Mutating a nanobody against a tetratricopeptide repeat protein

A histidine on one of the target's helices marks the site in this example. It meets both a tryptophan and a tyrosine of the starting nanobody, within a patch of helices and loop that mixes charged and nonpolar side chains. The target is a tetratricopeptide repeat protein from Streptomyces decoyicus. Every structure and effect described here comes from modelling and rating the interface by computer, not from measurement.

Target sequence: MAASSLDNGSTLSSRHQLGRFLAVAGHAEEALRELRDVISEQEQLHGPDHPRTFDTCYDHACVTGVVCHPRQSRPLLLALERDCRRVLGDEHAQTVRVRERLAAGERPWNASGDE

Starting nanobody sequence: QVQLVESGGGLVQAGDSLRLSCAASGRTFSIWTMAWFRQAPGKEREFVAAISWLSGITYYADSVRGRFTISKDNAKNTVNLRMNSLKSEDTAIYYCAASAGYLSSSAGSRDYYDYWGQGTQVTVSS

A model of the two together, with the target as the first chain:
């Protein structure tokens, strides 16, 4: 991934997808590292309250639950739901997604789509 | 769990500088946002500054912007508050706070933070 004159938003979208593919492939710790790096750059690029930042945070939180334990993902998901609700609204797809993940508890998650 | 211990408080004169430090221990791997709050006698705990543990992006309360600087050292698991041009209005107990949540515009709210230190007294005499 180059820090060239290319559109950083497009490059970050590709790196986010790489993080998802690493998680699906069972490389969960590599996935967490990549997703964390993308979040850091998204915070700098367009801020913590941007829908794309929320999207990456969601994936990072879910992979954290797979690698560590659902108990460790819960604080991340709770904070994310609150922020999504405040910024995007109660009925927004991203808000609903996080709420549904919280309600699923220890039910398995996967990067292709929630169960 | 996470434990936070503040240090560096004391009695100073108006116009002086002071540096507060907060050491985090325990399960610090789960911390994503750190902040300073303060509480003057008879008042509610108010936001001072916050920093993203990932990016280092900072937020400040209007009353301290330009005078205070929050910084972090991820290797030492510490967050610092350098306070310049202190005023009598800055007299308060200063609390370190940490959250498992990602940085957000909610970082100014007490309810955003999961872990709190015991506080360190800063007294600014005129």
């Amino acid at each position: 991934m180059a820090a060239s004159s290319l559109d950083n938003g497009s490059t970050l979208s590709s790196r986010h997808q790489l993080g998802r593919f690493l998680a699906v492939a069972g490389h969960a710790e590599e996935a967490l590292r990549e997703l964390r790096d993308v979040i850091s750059e998204q915070e700098q690029l367009h801020g913590p309250d941007h829908p794309r930042t929320f999207d990456t945070c969601y994936d990072h939180a879910c992979v954290t639950g797979v690698v560590c334990h659902p108990r460790q993902s819960r604080p991340l998901l709770l904070a994310l739901e609150r922020d999504c609700r405040r910024v995007l609204g109660d009925e927004h797809a991203q808000t609903v997604r996080v709420r549904e993940r919280l309600a699923a508890g220890e039910r398995p998650w996967n990067a292709s789509g929630d169960e | 769990q996470v434990q936070l211990v503040e240090s560096g408080g004391g009695l100073v004169q108006a116009g002086d500088s002071l540096r507060l430090s907060c050491a985090a221990s325990g399960r610090t791997f789960s911390i994503w946002t750190m902040a300073w709050f303060r509480q003057a006698p008879g008042k509610e705990r108010e936001f001072v500054a916050a920093i993203s543990w990932l990016s280092g992006i900072t937020y400040y309360a209007d009353s301290v912007r330009g005078r205070f600087t929050i910084s972090k050292d991820n290797a030492k698991n510490t967050v610092n508050l350098r306070m310049n041009s202190l005023k009598s209005e800055d007299t308060a107990i200063y609390y370190c706070a940490a959250s498992a949540g990602y940085l957000s515009s909610s970082a100014g709210s007490r309810d955003y933070y999961d872990y709190w230190g015991q506080g360190t007294q800063v007294t600014v005499s005129s």

Residues are numbered sequentially along each chain, not by an antibody scheme. The histidine is target H60. Binder W32, in CDR1, lies against it and against target R36 and L76, while binder Y102, in CDR3, hydrogen bonds to it and to the backbone of target C57 and A61. The binder's CDR2 covers the helix bearing target S40, E43 and Q44. Binder residues 103 to 106 reach the target's loop at P48 and D49 and its helix at D83 and R86. Each trial alters the running best, which is initially this starting design.

Trial 1 makes the mutation S106D in CDR3, and predicted affinity increases. The serine hydrogen bonds to target D83 and R86, whereas the aspartate rests against R86. A negative charge beside the arginine plausibly outweighs the lost bonds. Elsewhere, binder Y102 gains packing with target H60 and A61, binder L103 meets target E43, and binder S105 loses a backbone hydrogen bond to target D49. S106D is carried forward.

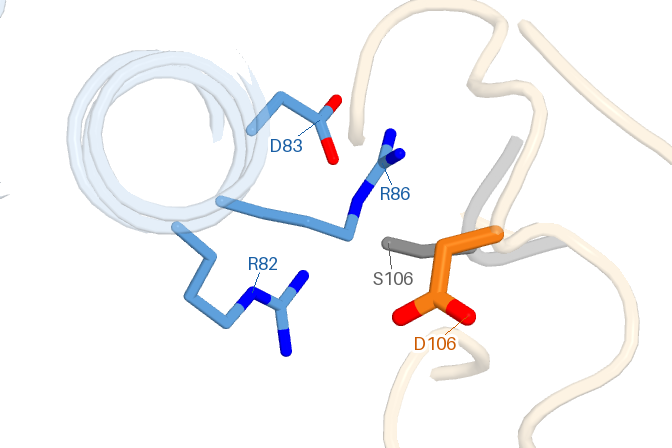
S106D with target R82, D83 and R86, showing the old side chain in gray, the new one in orange and the target's residues in blue. Each close-up shows one of several predicted models, with close polar atoms joined by dashes; the discussion ignores those that don't recur across predictions.

Trial 2 combines I57V in CDR2 with G101I in CDR3, and predicted affinity increases. Valine keeps the isoleucine's contacts with target E43 and Q44. At binder position 101, glycine only grazes target L76 and A79, while isoleucine settles against A79, although binder W32 loses contact with target L76. The added nonpolar surface may help, but this trial cannot separate the two mutations. Both enter the running best.

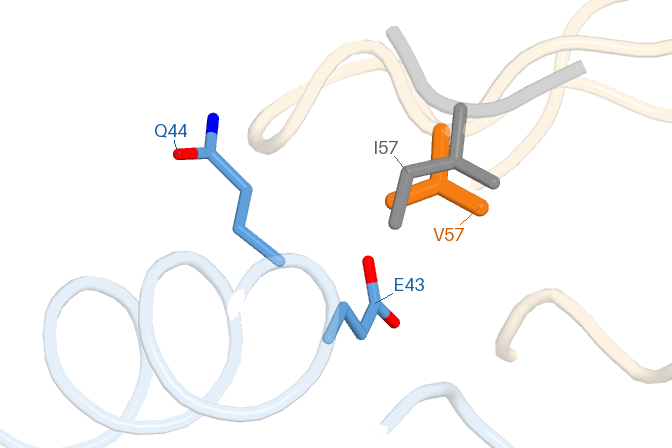
I57V beside target E43 and Q44.

Trial 3 introduces S55T, which sharply decreases predicted affinity. Binder S55 fits against target S40 and Q44, with a hydrogen bond to E43 and a backbone hydrogen bond to Q44. With threonine, the nanobody has no reliable placement on the target. The hydroxyl survives this substitution, so the likely difficulty is fitting an extra methyl group so close to the helix. Serine stays.

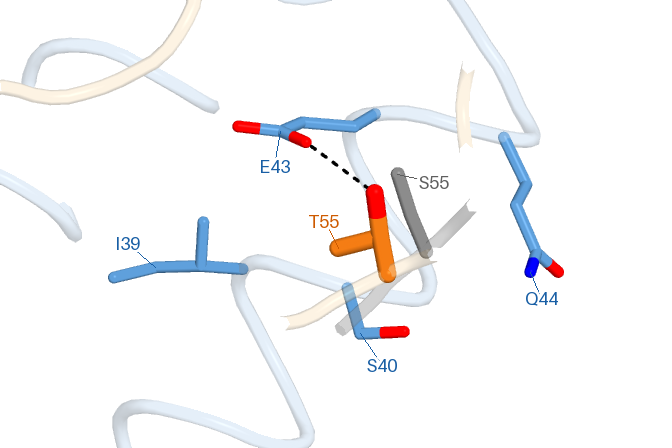
S55T with target I39, S40, E43 and Q44.

In trial 4 the mutation is L103I, and predicted affinity increases. Leucine makes only glancing contact with target E43 and P48, whereas isoleucine packs against the proline. Binder V57 and Y59 also come to rest on P48, while V57 gives up target Q44. Moving the side chain's branch nearer the backbone appears to let a small nonpolar cluster close around the proline ring. L103I is kept.

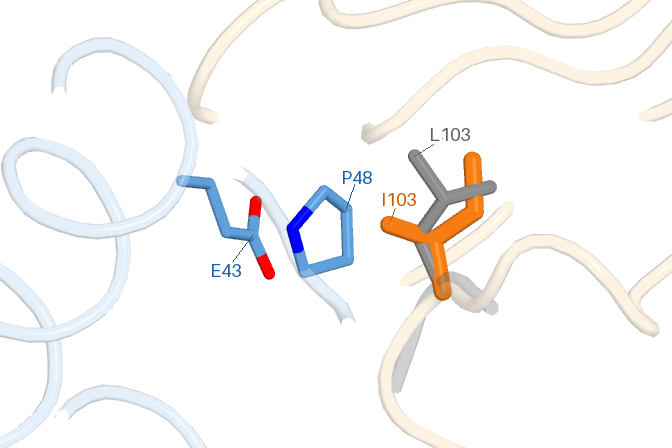
L103I next to target E43 and P48.

Trial 5 tests S104K and gives a large decrease in predicted affinity. Binder S104 hydrogen bonds to target D83. Lysine might seem a natural partner for an aspartate, yet no dependable complex is predicted. Its length probably cannot be accommodated where a short hydroxyl side chain already reaches the carboxylate. The running best is unchanged.

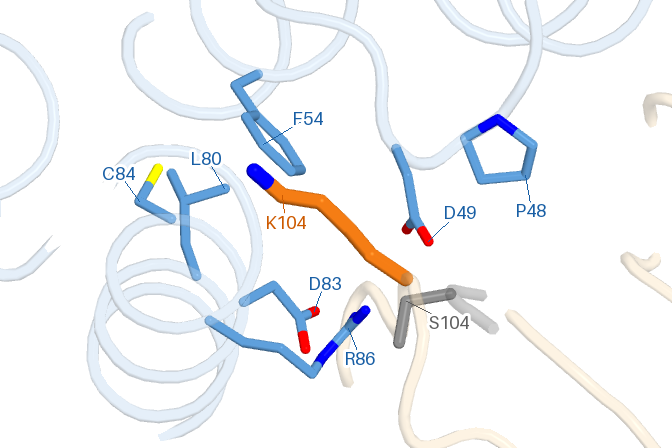
S104K laid onto the earlier design's pose, among target residues including P48, D49, F54 and D83.

Trial 6 puts asparagine at the same position, S104N, and predicted affinity decreases. The amide retains a hydrogen bond to target D83 and adds packing against it. Other contacts appear too, including a salt bridge from binder D106 to target R82. However, binder V57 loses target E43 and P48, and binder Y59 also leaves P48. The larger residue may shift the nanobody enough to loosen the cluster around the proline. The mutation is dropped.

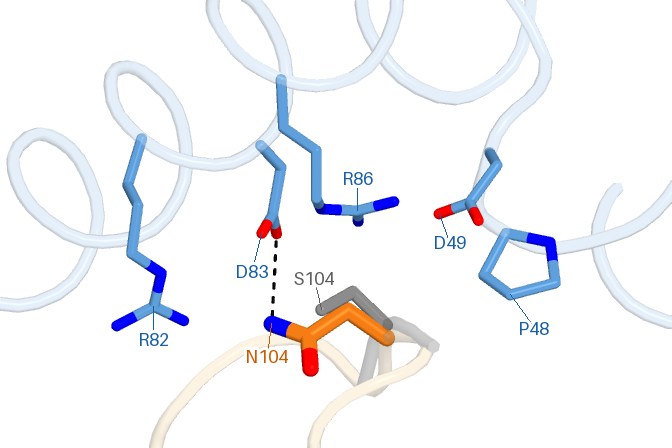
S104N with target P48, D49, R82, D83 and R86.

With S104Y in trial 7, predicted affinity decreases steeply. In place of a complex with serine bonded to target D83, the prediction offers only an uncertain arrangement. Tyrosine also has a hydroxyl, but carries it at the far end of a rigid ring, presumably too much bulk for this space. Binder S104 remains.

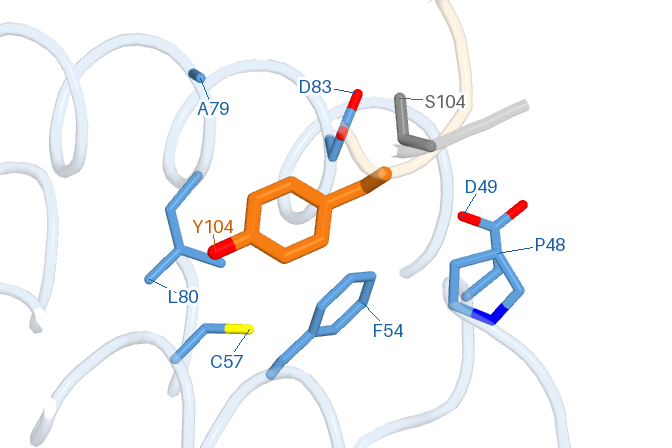
S104Y among target residues including F54, C57, L80 and D83.

Trial 8 turns to CDR2 with Y59H, and predicted affinity decreases. The tyrosine lies against target P48, while the histidine holds no lasting contact with the target, and binder V57 loses P48 as well. Aromatic faces pair well with proline rings, and the smaller, more polar histidine seems a poorer partner here. The running best keeps tyrosine.

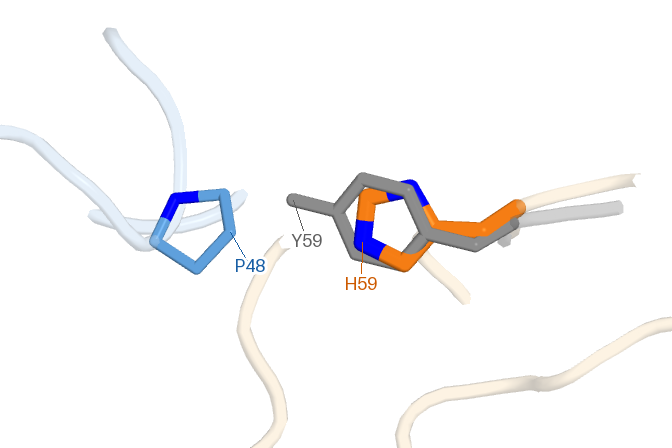
Y59H beside target P48.

Trial 9 pairs S55Y with S105H, and the result is a large decrease in predicted affinity. In the running best, binder S55 nestles against target S40, E43 and Q44, and binder S105 hydrogen bonds to target D49 and R86. The variant cannot be placed with confidence. Each mutation puts a ring where a small polar residue approaches the target closely, so either or both could be responsible. Neither is retained.

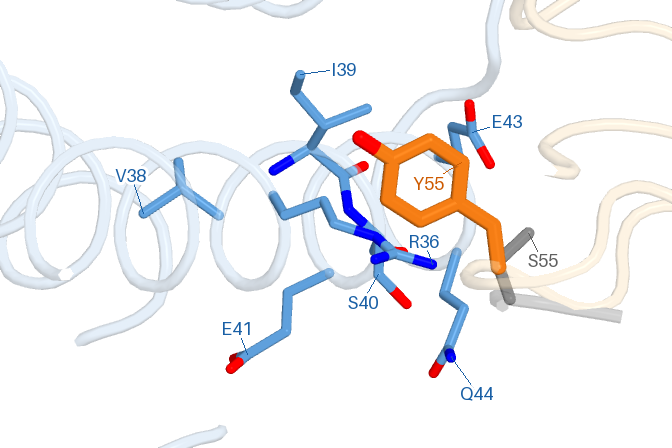
S55Y laid onto the earlier design's pose, near target residues including I39, S40, E43 and Q44.

Trial 10 changes two neighbors, I101W and Y102M, and predicted affinity decreases greatly. Before the change, binder I101 touches target A79, while binder Y102 lies against target I39, C57, H60 and L76 and hydrogen bonds to H60 and the backbone of C57 and A61. Afterward there is no trustworthy binding geometry. Methionine lacks the ring and hydroxyl, and tryptophan may crowd the helix, but their effects cannot be told apart. Both are discarded.

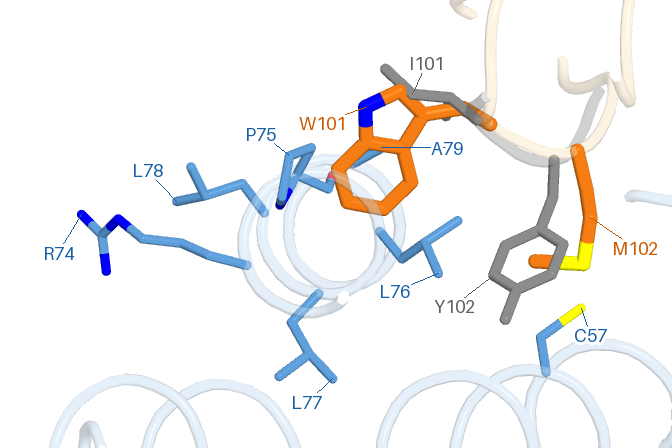
I101W and Y102M laid onto the earlier design's pose, near target residues including C57, P75, L76 and A79.

In trial 11, W32Q and Y102W together decrease predicted affinity. Binder W32 covers target R36, I39 and H60, of which glutamine keeps only R36. Tryptophan at binder position 102 extends its packing to target A61 and L80 and still hydrogen bonds to H60, but lacks tyrosine's bonds to the target backbone. New backbone hydrogen bonds form with target R36 and S40, while binder Y59 loses target P48 and binder D106 loses its packing on target R86. The losses evidently outweigh the gains, though neither mutation can be blamed alone. The running best stands.

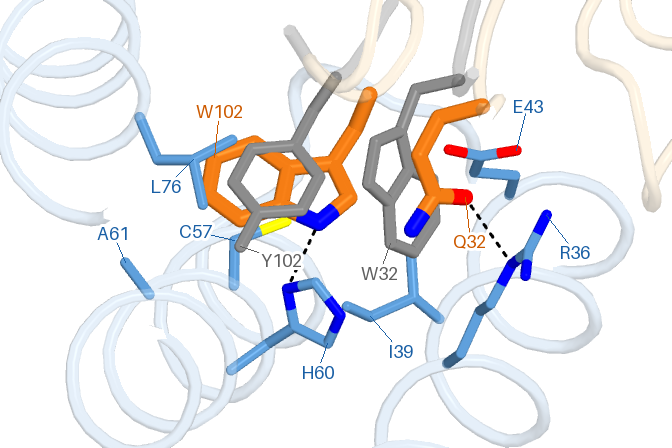
W32Q and Y102W with target residues including R36, I39, C57, H60, A61 and L76.

Trial 12 applies L54F and S55G, and predicted affinity decreases. Phenylalanine contacts target R36 just as leucine does. Glycine, however, only skims target S40, E43 and Q44 and gives up the serine's hydrogen bonds, and binder Y59 slips off target P48. The missing serine is a plausible cause, although a cost from phenylalanine cannot be excluded. The pair is set aside.

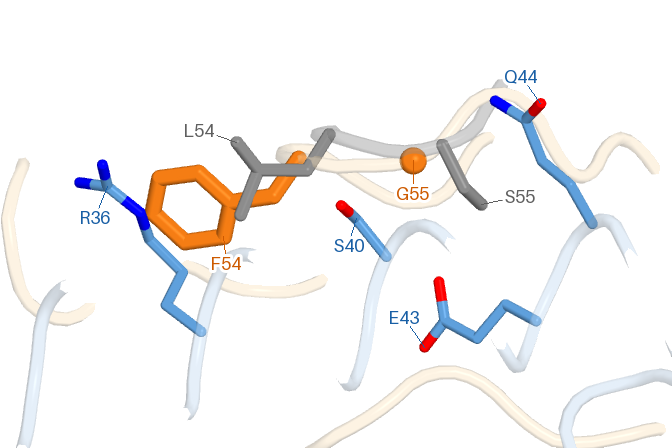
L54F and S55G with target R36, S40, E43 and Q44.

Trial 13 restores a starting residue through V57I, and predicted affinity decreases. Valine touches target E43 and P48, but isoleucine touches only E43, and binder Y59 also loses the proline. This isolates one of the positions changed in trial 2, at least in the present background. The smaller side chain seems to let its neighbors gather around P48, and valine stays.

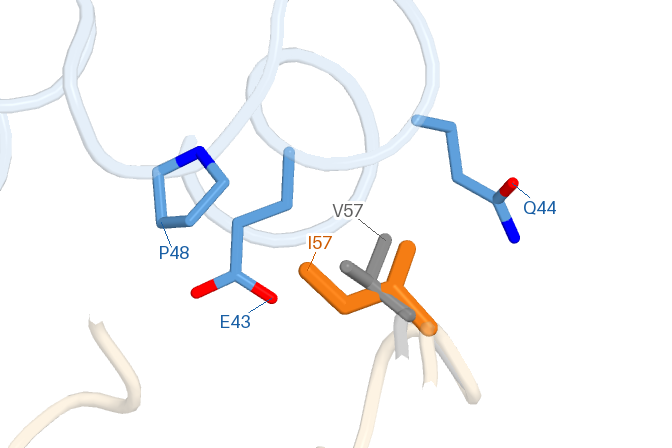
V57I beside target E43, Q44 and P48.

Trial 14 brings A100E into CDR3, and predicted affinity increases. Alanine and glutamate alike make only marginal contact with target L76, so the contacts do not explain the gain. A100E joins the running best.

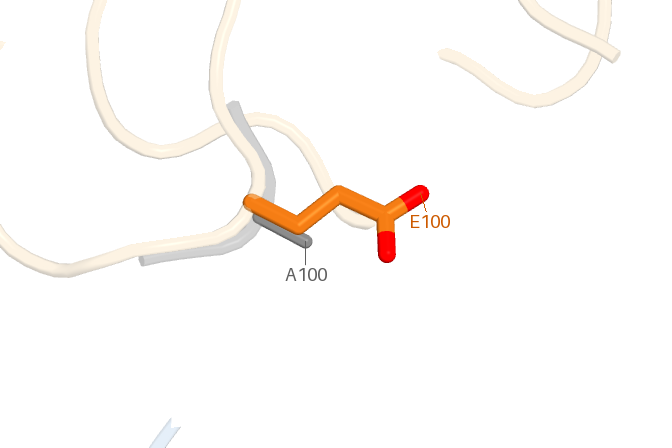
A100E, with no target residue close enough to be drawn.

Trial 15 makes the mutation I103V, and predicted affinity decreases markedly. Isoleucine sits against target P48, which valine scarcely reaches. Binder V57 and Y59 lose the proline too, and binder D106 no longer packs against target R86. Since valine shares isoleucine's branch point and leucine shares its size, this position appears to need both features. Isoleucine is retained.

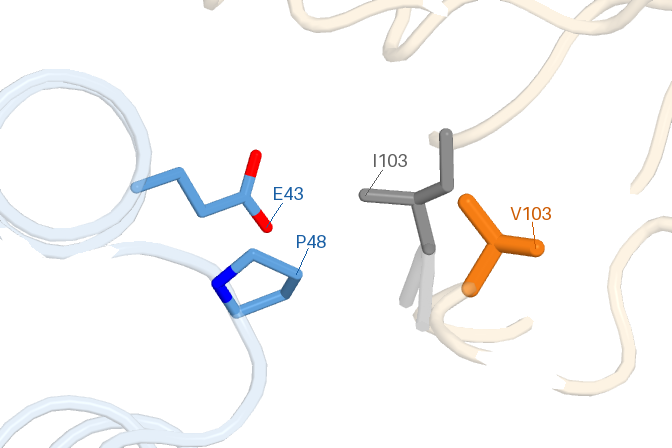
I103V next to target E43 and P48.

Trial 16 repeats S104Y, now in the presence of A100E, and predicted affinity again decreases steeply. The serine's hydrogen bond to target D83 gives way to a complex too uncertain to interpret. The glutamate apparently does nothing to make room for the ring, and the mutation is rejected.

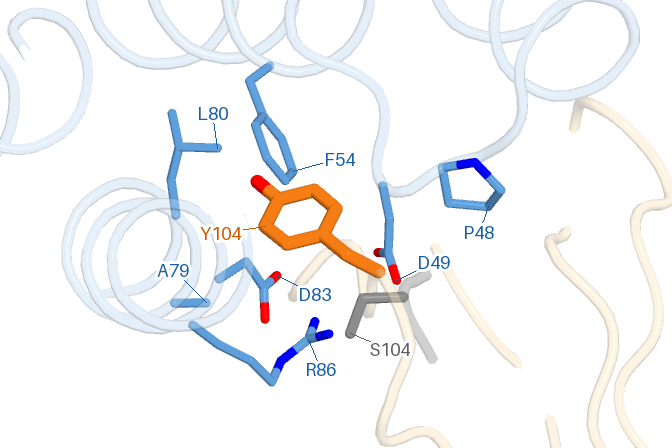
S104Y laid onto the earlier design's pose, among target residues including D49, F54, L80 and D83.

For S104D, in trial 17, there is a large decrease in predicted affinity. Serine can donate a hydrogen bond to target D83, whereas a charged aspartate cannot, and the variant finds no convincing position on the target. Asparagine is similar in size and costs less, which suggests that repulsion from target D83, and perhaps D49, adds to the penalty for bulk. Serine is kept.

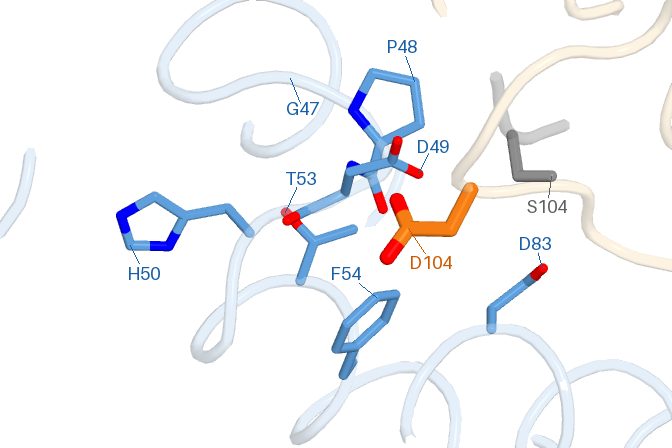
S104D laid onto the earlier design's pose, among target residues including P48, D49, F54 and D83.

Trial 18 tests Y102I, which strongly decreases predicted affinity. The tyrosine ring lies against target C57, H60 and L76, and the residue hydrogen bonds to H60 and the backbone of C57 and A61. With isoleucine, the binding mode is unresolved. A short nonpolar side chain presumably replaces neither the ring's reach nor its polar tip. The running best keeps Y102.

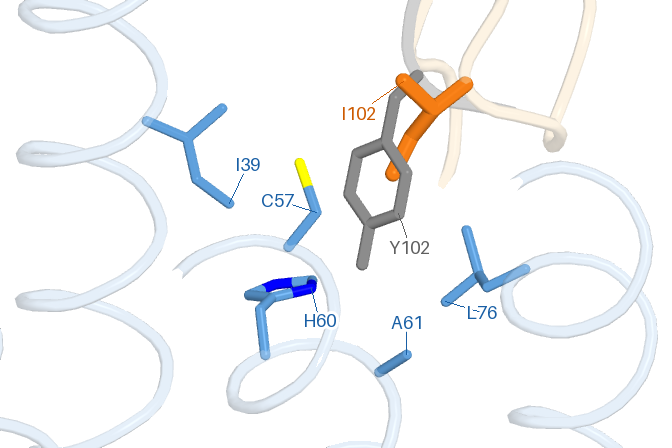
Y102I laid onto the earlier design's pose, with target I39, C57, H60, A61 and L76.

The best design overall is the one from trial 14, carrying I57V, A100E, G101I, L103I and S106D. Its predicted affinity is far higher than that of the starting nanobody, and its interface is modelled with confidence.

Final nanobody sequence: QVQLVESGGGLVQAGDSLRLSCAASGRTFSIWTMAWFRQAPGKEREFVAAISWLSGVTYYADSVRGRFTISKDNAKNTVNLRMNSLKSEDTAIYYCAASEIYISSDAGSRDYYDYWGQGTQVTVSS

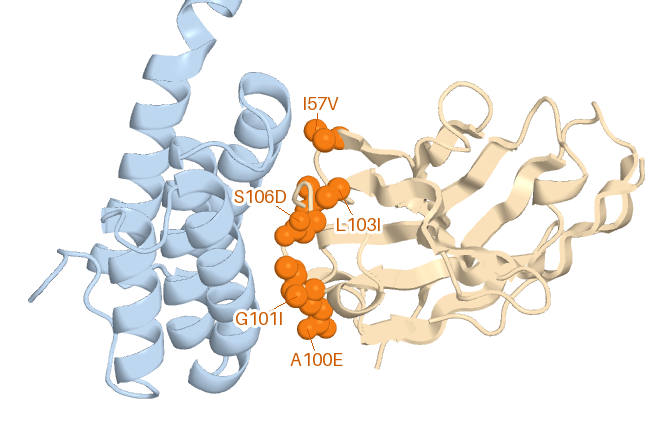
The whole final complex, with the target in pale blue, the binder in pale orange and the side chains that differ from the start as orange spheres.

Against this target, the predictions favor aromatic side chains around target H60. Tyrosine at binder position 102 combines packing with hydrogen bonds to the target backbone, and binder W32 covers the neighboring surface, although it is never mutated alone. They also favor a closely fitted nonpolar cluster on target P48, made of binder V57, Y59 and I103. Here a single carbon added at position 57 or removed at position 103 lowers predicted affinity.

Where the binder meets the target's carboxylates, the predictions favor small hydrogen bond donors, above all binder S55 at target E43 and binder S104 at target D83, with binder S52 and S105 making similar bonds to target E43 and D49. Aspartate suits binder position 106, where it forms a salt bridge with target R86 in the final complex despite the like charge of target D83 nearby. Glutamate is favored at binder position 100 without a clear structural reason, and binder I101 contacts target A79, though its separate value is unknown. The changes to avoid, by these predictions, are added bulk at binder positions 55 and 104, either charge at 104, loss of the tyrosine at 102, and substitutions that loosen the cluster around the target's proline.